Mutations in an antibody Fv modelled against a secreted Gordonia protein

The target is a secreted protein from Gordonia, possibly a single domain of it. The site is mostly a face of strands, with polar residues beside hydrophobic ones and loops at the margin. Structures and binding effects are all evaluated in silico, and none is measured.

Target sequence: MTPSRKTWMIAGAAATAVAAATLGAGPSSAADGKTQTTLYTLANGPCAGTVDVGVGHYPSQAVLFLQSNLLGVGPCSVDLTYTFTPRAGGPSKKFTRHIVGPGVWGTSRDIVSPGKPGIYDVTVSTNAPSVGATKMTIDIQPYRG

Starting Fv: VH: QVQLQESGPGLVAPSQSLSITCTVSGFSDTRTNDNWVRQPPGKGLEWLGMINRYGTTVYNSALKSRLSISKDNSKSQVFLKMNSLHTDDTARYYCARSSLLGDTYWGQGTTLTVSS VL: DIVLTQSPASLSASVGETVTITCRASGNIGRSLAWYQQKQGKSPQLLVYSASIRADGVPSRFSGSGSGTQYSLKINSLQPEDFGSYYCQHDHNGLSTFGGGTKLEIK

Binder residues are marked HC (heavy chain) or LC (light chain), and unmarked residues are the target's. Numbering is sequential along each chain and follows no antibody scheme.

In the starting design, which is the first lead, CDR-H1 and CDR-H2 hydrogen bond to the polar strands, and HC R53 forms a salt bridge with D52. HC L100 and HC L101 of CDR-H3 rest on F65, while the light chain reaches Y58, W105, R109 and I111.

If HC Y54E is introduced, the predicted verdict for binding is severe impairment. The tyrosine hydrogen bonds to T50 and D52 and packs against both and N69. With glutamate, no reliable pose emerges. The likely cost is twofold: the ring is gone, and a negative charge arrives beside D52.

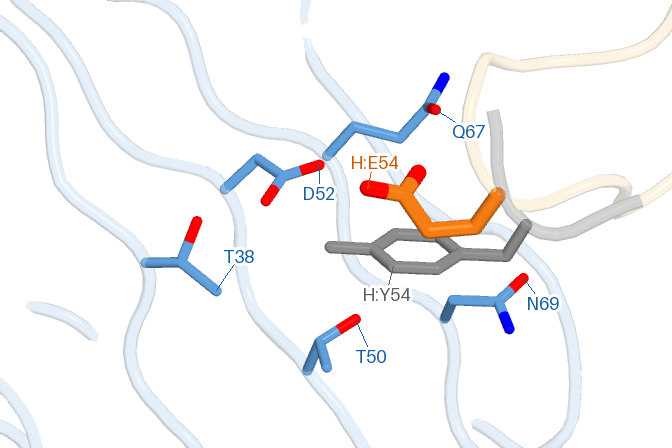
HC Y54E on the earlier pose near T50, D52 and N69, with the old side chain gray, the new one orange and target residues blue. The close-ups each come from a single predicted structure, whose polar contacts are dashed; the discussion ignores those that don't recur across predictions.

All told, the variant with HC R31H, HC N33Y and LC N93Y is predicted to bind far more weakly. The original residues hydrogen bond to Q36, Q67 and W105, respectively. Three polar contacts are disturbed at once and the complex cannot be placed with confidence, so no single mutation can be blamed.

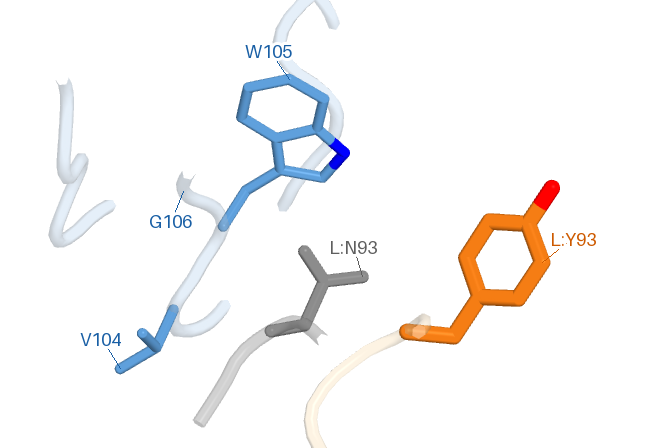
LC N93Y on the earlier pose beside V104, W105 and G106.

For HC Y54R, HC L101Y and LC I53V, predicted affinity declines steeply from the current lead. In the lead, HC L101 lies against G56 and F65, and LC I53 against Y58 and I111. The variant has no dependable pose. Arginine could in principle pair with D52, but any benefit is hidden or outweighed by the lost ring and the two resized hydrophobic side chains.

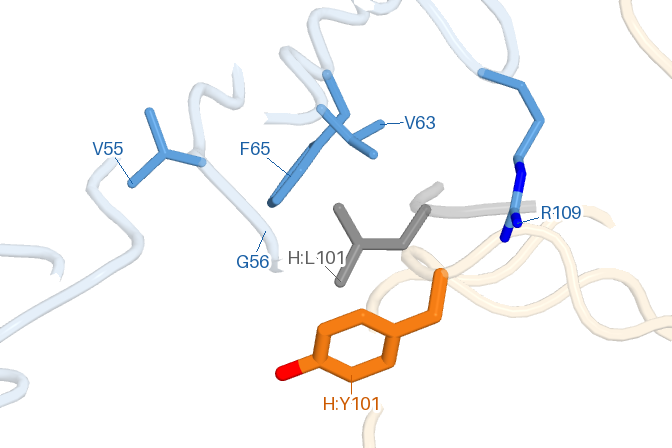
HC L101Y on the earlier pose near G56, F65 and R109.

If HC R31G, HC N33Y and LC G94K go in, modelled binding is badly impaired. Glycine removes the side chain that meets Q36, tyrosine replaces the amide bonded to Q67, and LC G94 has no steady contact to lose. The binding mode is again unresolved. HC N33Y is common to two failed variants, which makes it suspect, though it is never tested alone.

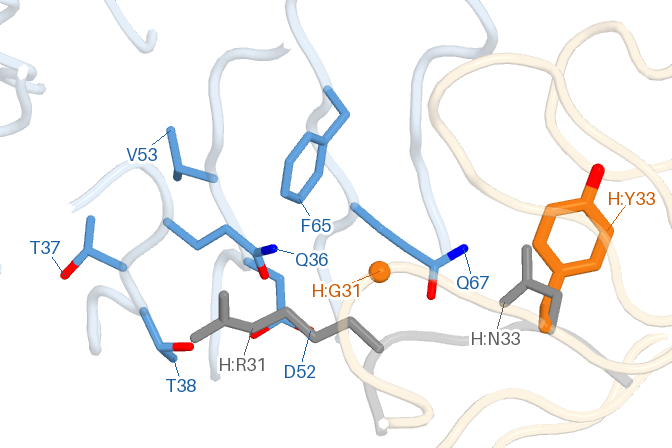
HC R31G and HC N33Y on the earlier pose near Q36, D52 and Q67.

Taken together, HC T104V, LC R54L and LC N93R are predicted to bind the target more strongly. The first two positions make no steady contact before or after. LC R93 still packs on W105 but gives up the asparagine's hydrogen bonds to W105 and the G106 backbone. The pose shifts: HC R31 gains contact with T37, HC R53 bonds to T38 and HC L100 reaches Q36, while HC Y54 stops packing on D52. The gain may come from this reseating, and cannot be assigned to one mutation. All three carry forward in the new lead.

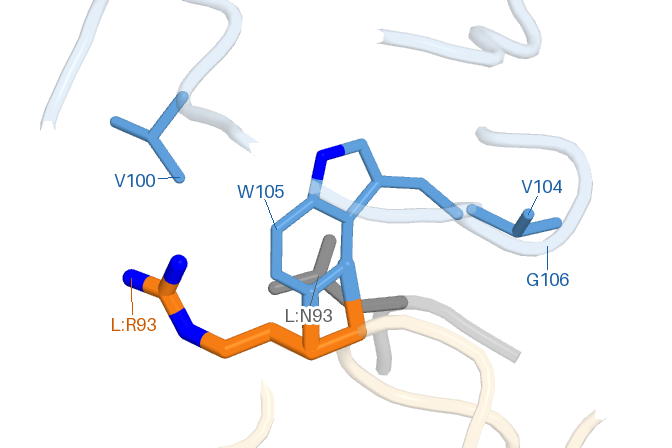
LC N93R beside V100, V104, W105 and G106.

With HC R31L, HC N52V and HC S99Y, expected affinity falls below the current lead. HC L31 keeps packing on Q36 and D52 but loses the arginine's T37 contact, T38 hydrogen bond and D52 salt bridge. HC V52 and HC V58 settle against V104, and HC Y99 only grazes G12. In the shifted pose, HC Y54 loses its T50 bond and N69 packing, and HC L100 leaves Q36. The added hydrophobic contact apparently does not repay these losses.

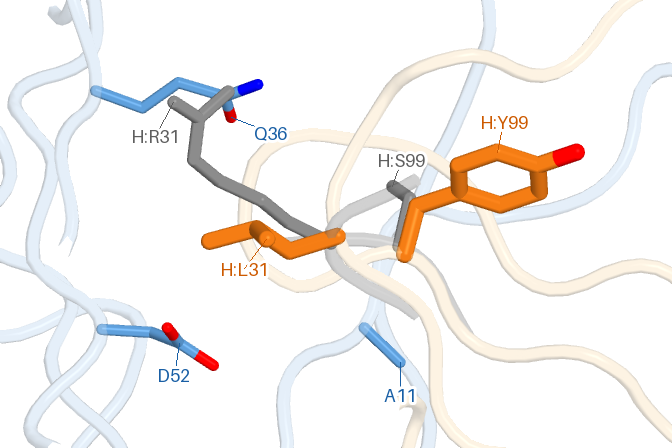
HC R31L and HC S99Y near A11, Q36 and D52, with the old binder laid onto the new pose.

If HC R31A, LC R31L and LC D91S are introduced, the prediction is a large impairment. Alanine is too short to reproduce the reach of HC R31 across Q36, T37, T38 and D52. LC R31 has no steady contact, and LC D91 only brushes G106 and T107. No credible pose remains, and the heavy chain truncation is a plausible but unisolated cause.

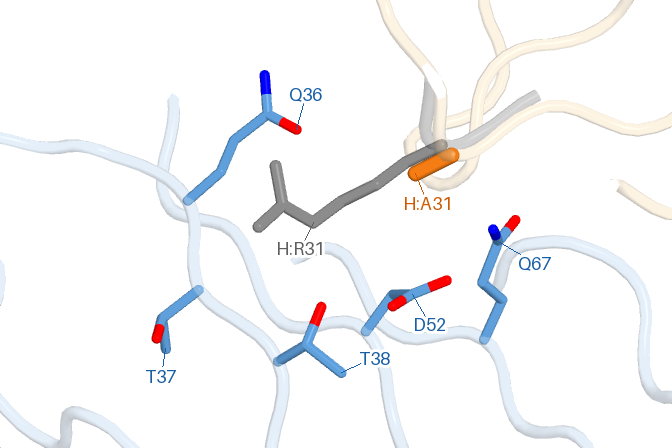
HC R31A on the earlier pose near Q36, T37, T38 and D52.

All told, the HC L101P variant binds far more weakly in the model. The leucine now packs on Q36, G54 and F65, and with proline the Fv finds no convincing placement. Proline shortens the hydrophobic reach and constrains the backbone, and either could unseat CDR-H3.

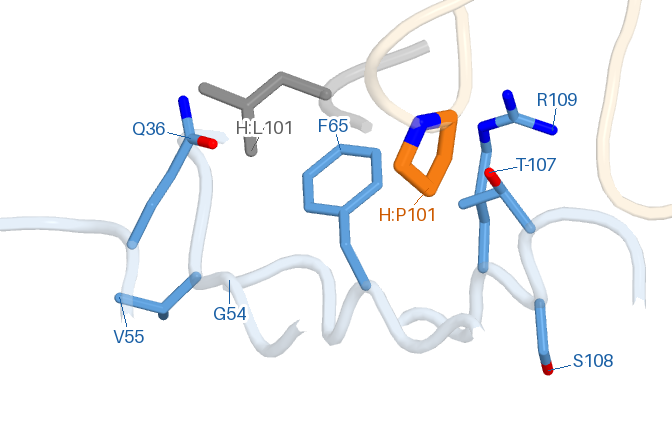
HC L101P on the earlier pose near Q36, G54 and F65.

For HC D103E, predicted affinity improves over the current lead. The aspartate has no steady contact, while the longer glutamate just reaches R5 as the pose shifts. Attraction between the charges is possible, but so faint a contact does not explain the gain. The mutation is kept in the lead.

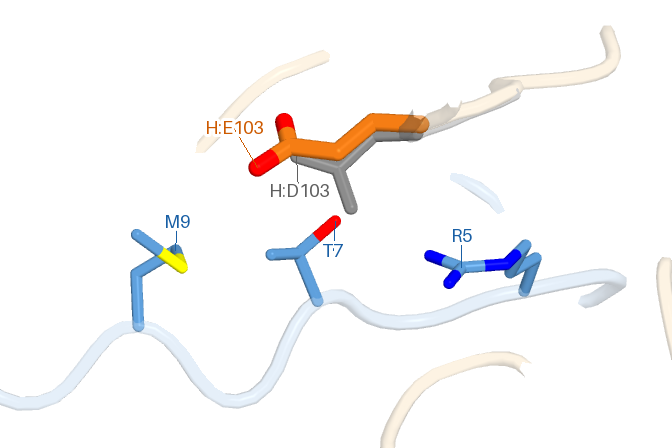
HC D103E near R5, T7 and M9, with the old binder laid onto the new pose.

If HC S98D, HC S99T and LC S32D are added, computed binding is strongly impaired. In the lead, HC S98 makes no steady contact, HC S99 grazes R109, and LC S32 hydrogen bonds to the T107 backbone. The variant's pose is uncertain. Aspartate cannot donate a hydrogen bond as serine can, and two new charges may be costly to bury, but these effects are not separated.

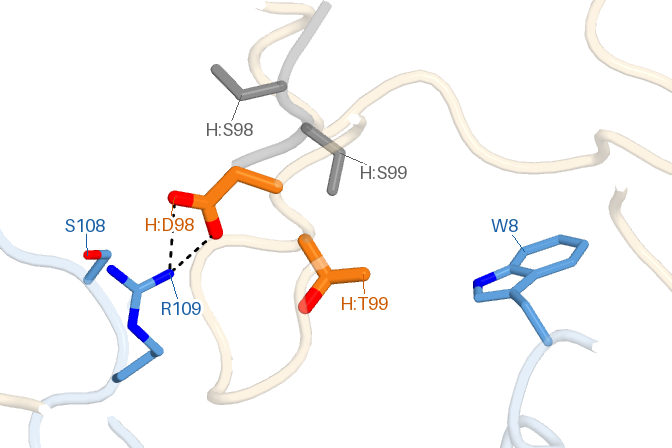
HC S98D and HC S99T near W8, S108 and R109.

Overall, the HC G102P variant is expected to bind much more weakly. Glycine only skims F65 and R109, whereas proline packs on W8, M9 and F65. However, the pose moves, HC L101 leaves G54, and LC D91 loses the salt bridge it makes with R109 in the lead. The loop probably needs a small, flexible residue here more than it needs extra packing.

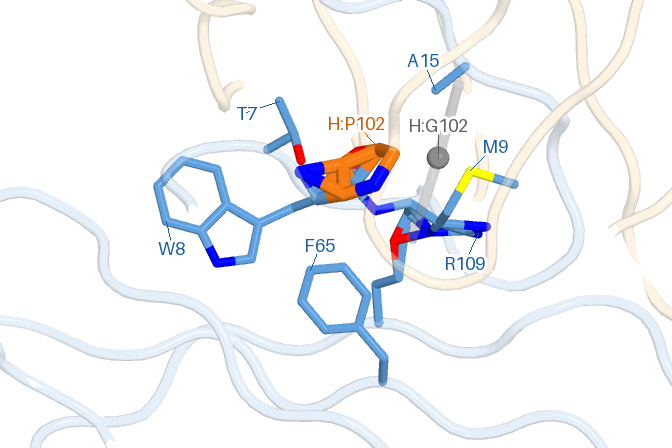
HC G102P near W8, M9, F65 and R109.

With HC T56I, HC L101Y and LC G30L, predicted affinity drops far below the current lead. Isoleucine lacks the hydroxyl that bonds HC T56 to N69, tyrosine may crowd the space between Q36, G54 and F65, and leucine adds bulk where LC G30 brushes D110. No trustworthy pose results. Both variants containing HC L101Y fare this way, although each includes other mutations.

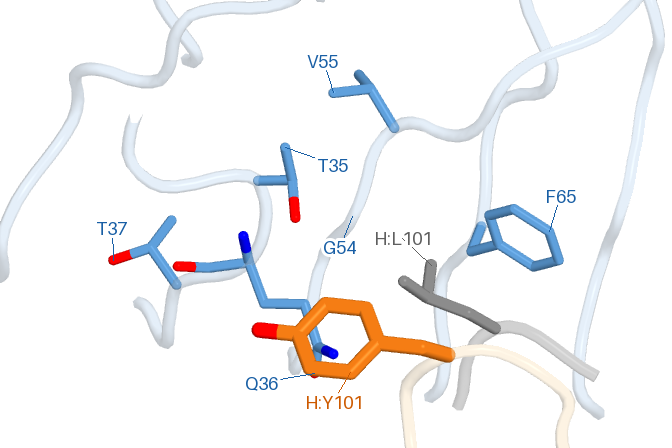
HC L101Y on the earlier pose near Q36, G54 and F65.

If HC D29S, HC S99E and LC R93M are introduced, the modelled verdict is impairment. Local contacts hardly change: HC S29 still grazes Q36, HC E99 grazes R109, and LC M93 packs on W105. Elsewhere, HC R31 regains a salt bridge with D52 while LC D91 loses its own with R109. That exchange may be unfavorable, but the contacts offer no firm explanation.

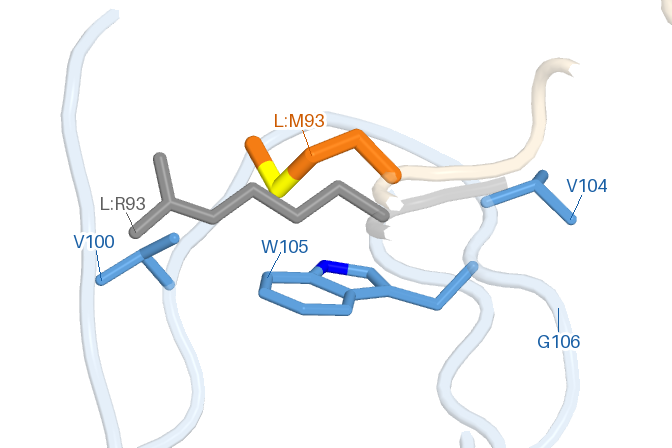
LC R93M beside V100, V104, W105 and G106.

All told, the variant with HC Y54D, HC V104M and LC S52G is predicted to bind far more weakly. HC V104 and LC S52 touch the target only lightly, whereas HC Y54 bonds to T50 and D52. The pose becomes unreliable. As with glutamate, putting an acid in place of the ring beside D52 is the likeliest cause.

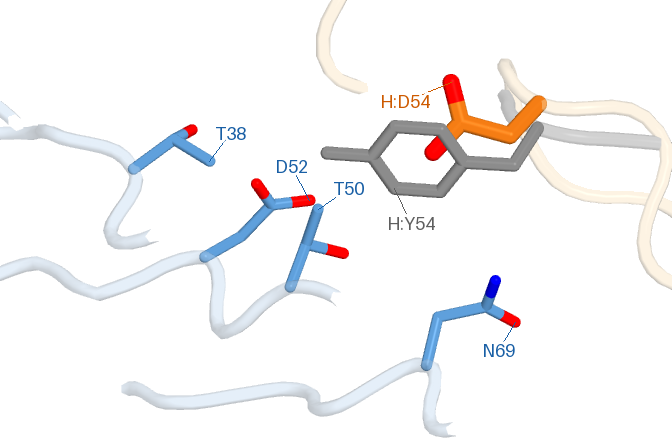
HC Y54D on the earlier pose near T50, D52 and N69.

For LC D91G, computed affinity declines sharply from the current lead. The aspartate's salt bridge with R109 is removed, and no well-defined pose survives. This lone mutation shows that the position matters in this lead, probably through the charge pair, although glycine may also loosen CDR-L3.

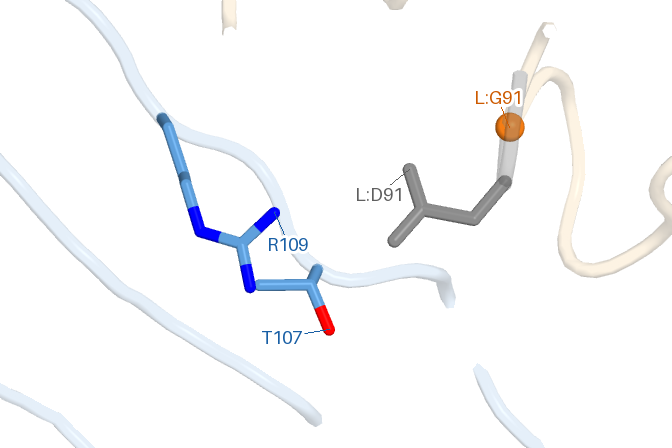
LC D91G on the earlier pose beside T107 and R109.

If HC G102E, HC V104Y and LC R93L go in, the predicted verdict is a large impairment. HC E102 makes a backbone hydrogen bond with R109, HC Y104 has no steady contact, and LC L93 keeps the W105 packing. The pose shifts and the bridge from LC D91 to R109 breaks, as it does with HC G102P. This again suggests that replacing the glycine disturbs the neighboring contacts.

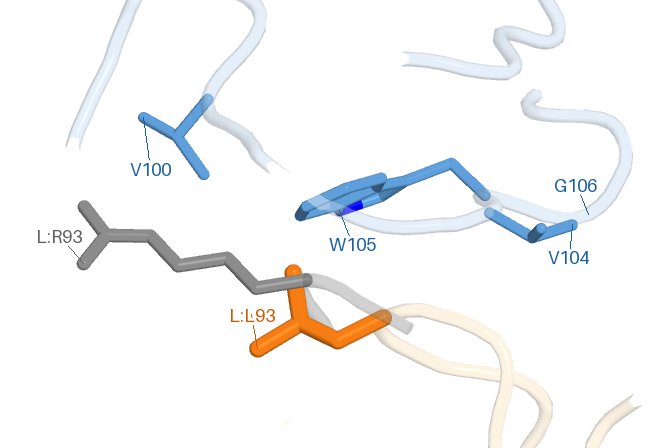
LC R93L beside V100, V104, W105 and G106.

Taken together, HC S28T, HC R31Y and HC S99T bind the target more strongly in the model. HC Y31 reproduces the arginine's packing on Q36, T37 and D52 and its hydrogen bond to T38. HC T28 makes no steady contact, HC T99 still grazes R109, and HC L100 leaves Q36 as the pose shifts. Tyrosine plausibly offers the same reach with less flexibility, but the contacts do not reveal which mutation helps. All three are kept.

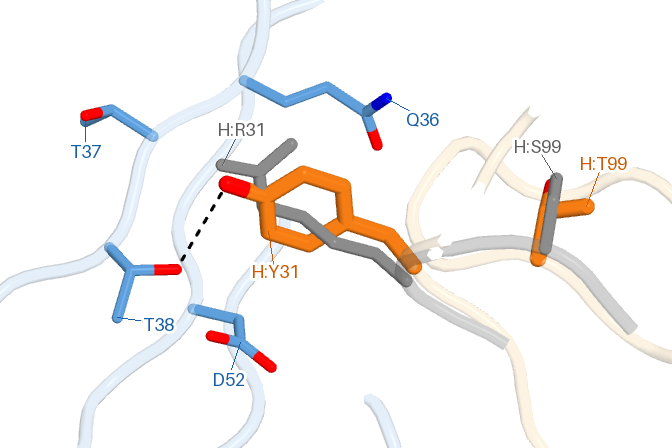
HC R31Y and HC S99T, with Q36, T37, T38 and D52 drawn.

This variant is the best overall, with a confident modelled interface and far better predicted binding than the start. It carries HC S28T, HC R31Y, HC S99T, HC D103E, HC T104V, LC R54L and LC N93R.

Final Fv: VH: QVQLQESGPGLVAPSQSLSITCTVSGFTDTYTNDNWVRQPPGKGLEWLGMINRYGTTVYNSALKSRLSISKDNSKSQVFLKMNSLHTDDTARYYCARSTLLGEVYWGQGTTLTVSS VL: DIVLTQSPASLSASVGETVTITCRASGNIGRSLAWYQQKQGKSPQLLVYSASILADGVPSRFSGSGSGTQYSLKINSLQPEDFGSYYCQHDHRGLSTFGGGTKLEIK

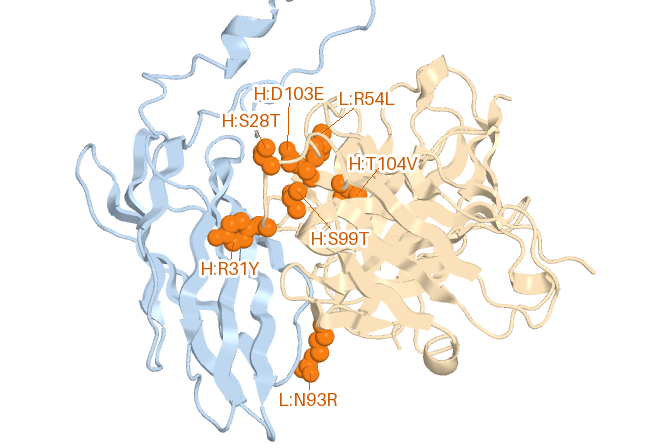
The final complex, with the target pale blue, the binder pale orange and the side chains that differ from the start as orange spheres.

On the polar strands, the predictions favor side chains that both pack and hydrogen bond: tyrosine at HC 54 for T50, D52 and N69, and tyrosine or arginine at HC 31 for Q36 through T38. HC R53 supplies a positive charge for D52, while small polar residues at HC 33, HC 52 and HC 56 serve Q67 and N69. Around F65, they favor leucines at HC 100 and HC 101, followed by glycine at HC 102.

On the light chain, the favored arrangement has LC Y49 and LC S50 against R109, hydrophobic LC I53 against Y58, V63 and I111, and a long side chain such as LC R93 on W105. Aspartate at LC 91 is worth keeping, although its salt bridge is not among the final design's listed contacts. The predictions argue against acids at HC 54, proline at HC 101 or HC 102, and glycine at LC 91. Less certainly, since they appear only in combination, they also disfavor very small residues at HC 31 and tyrosine at HC 33 or HC 101.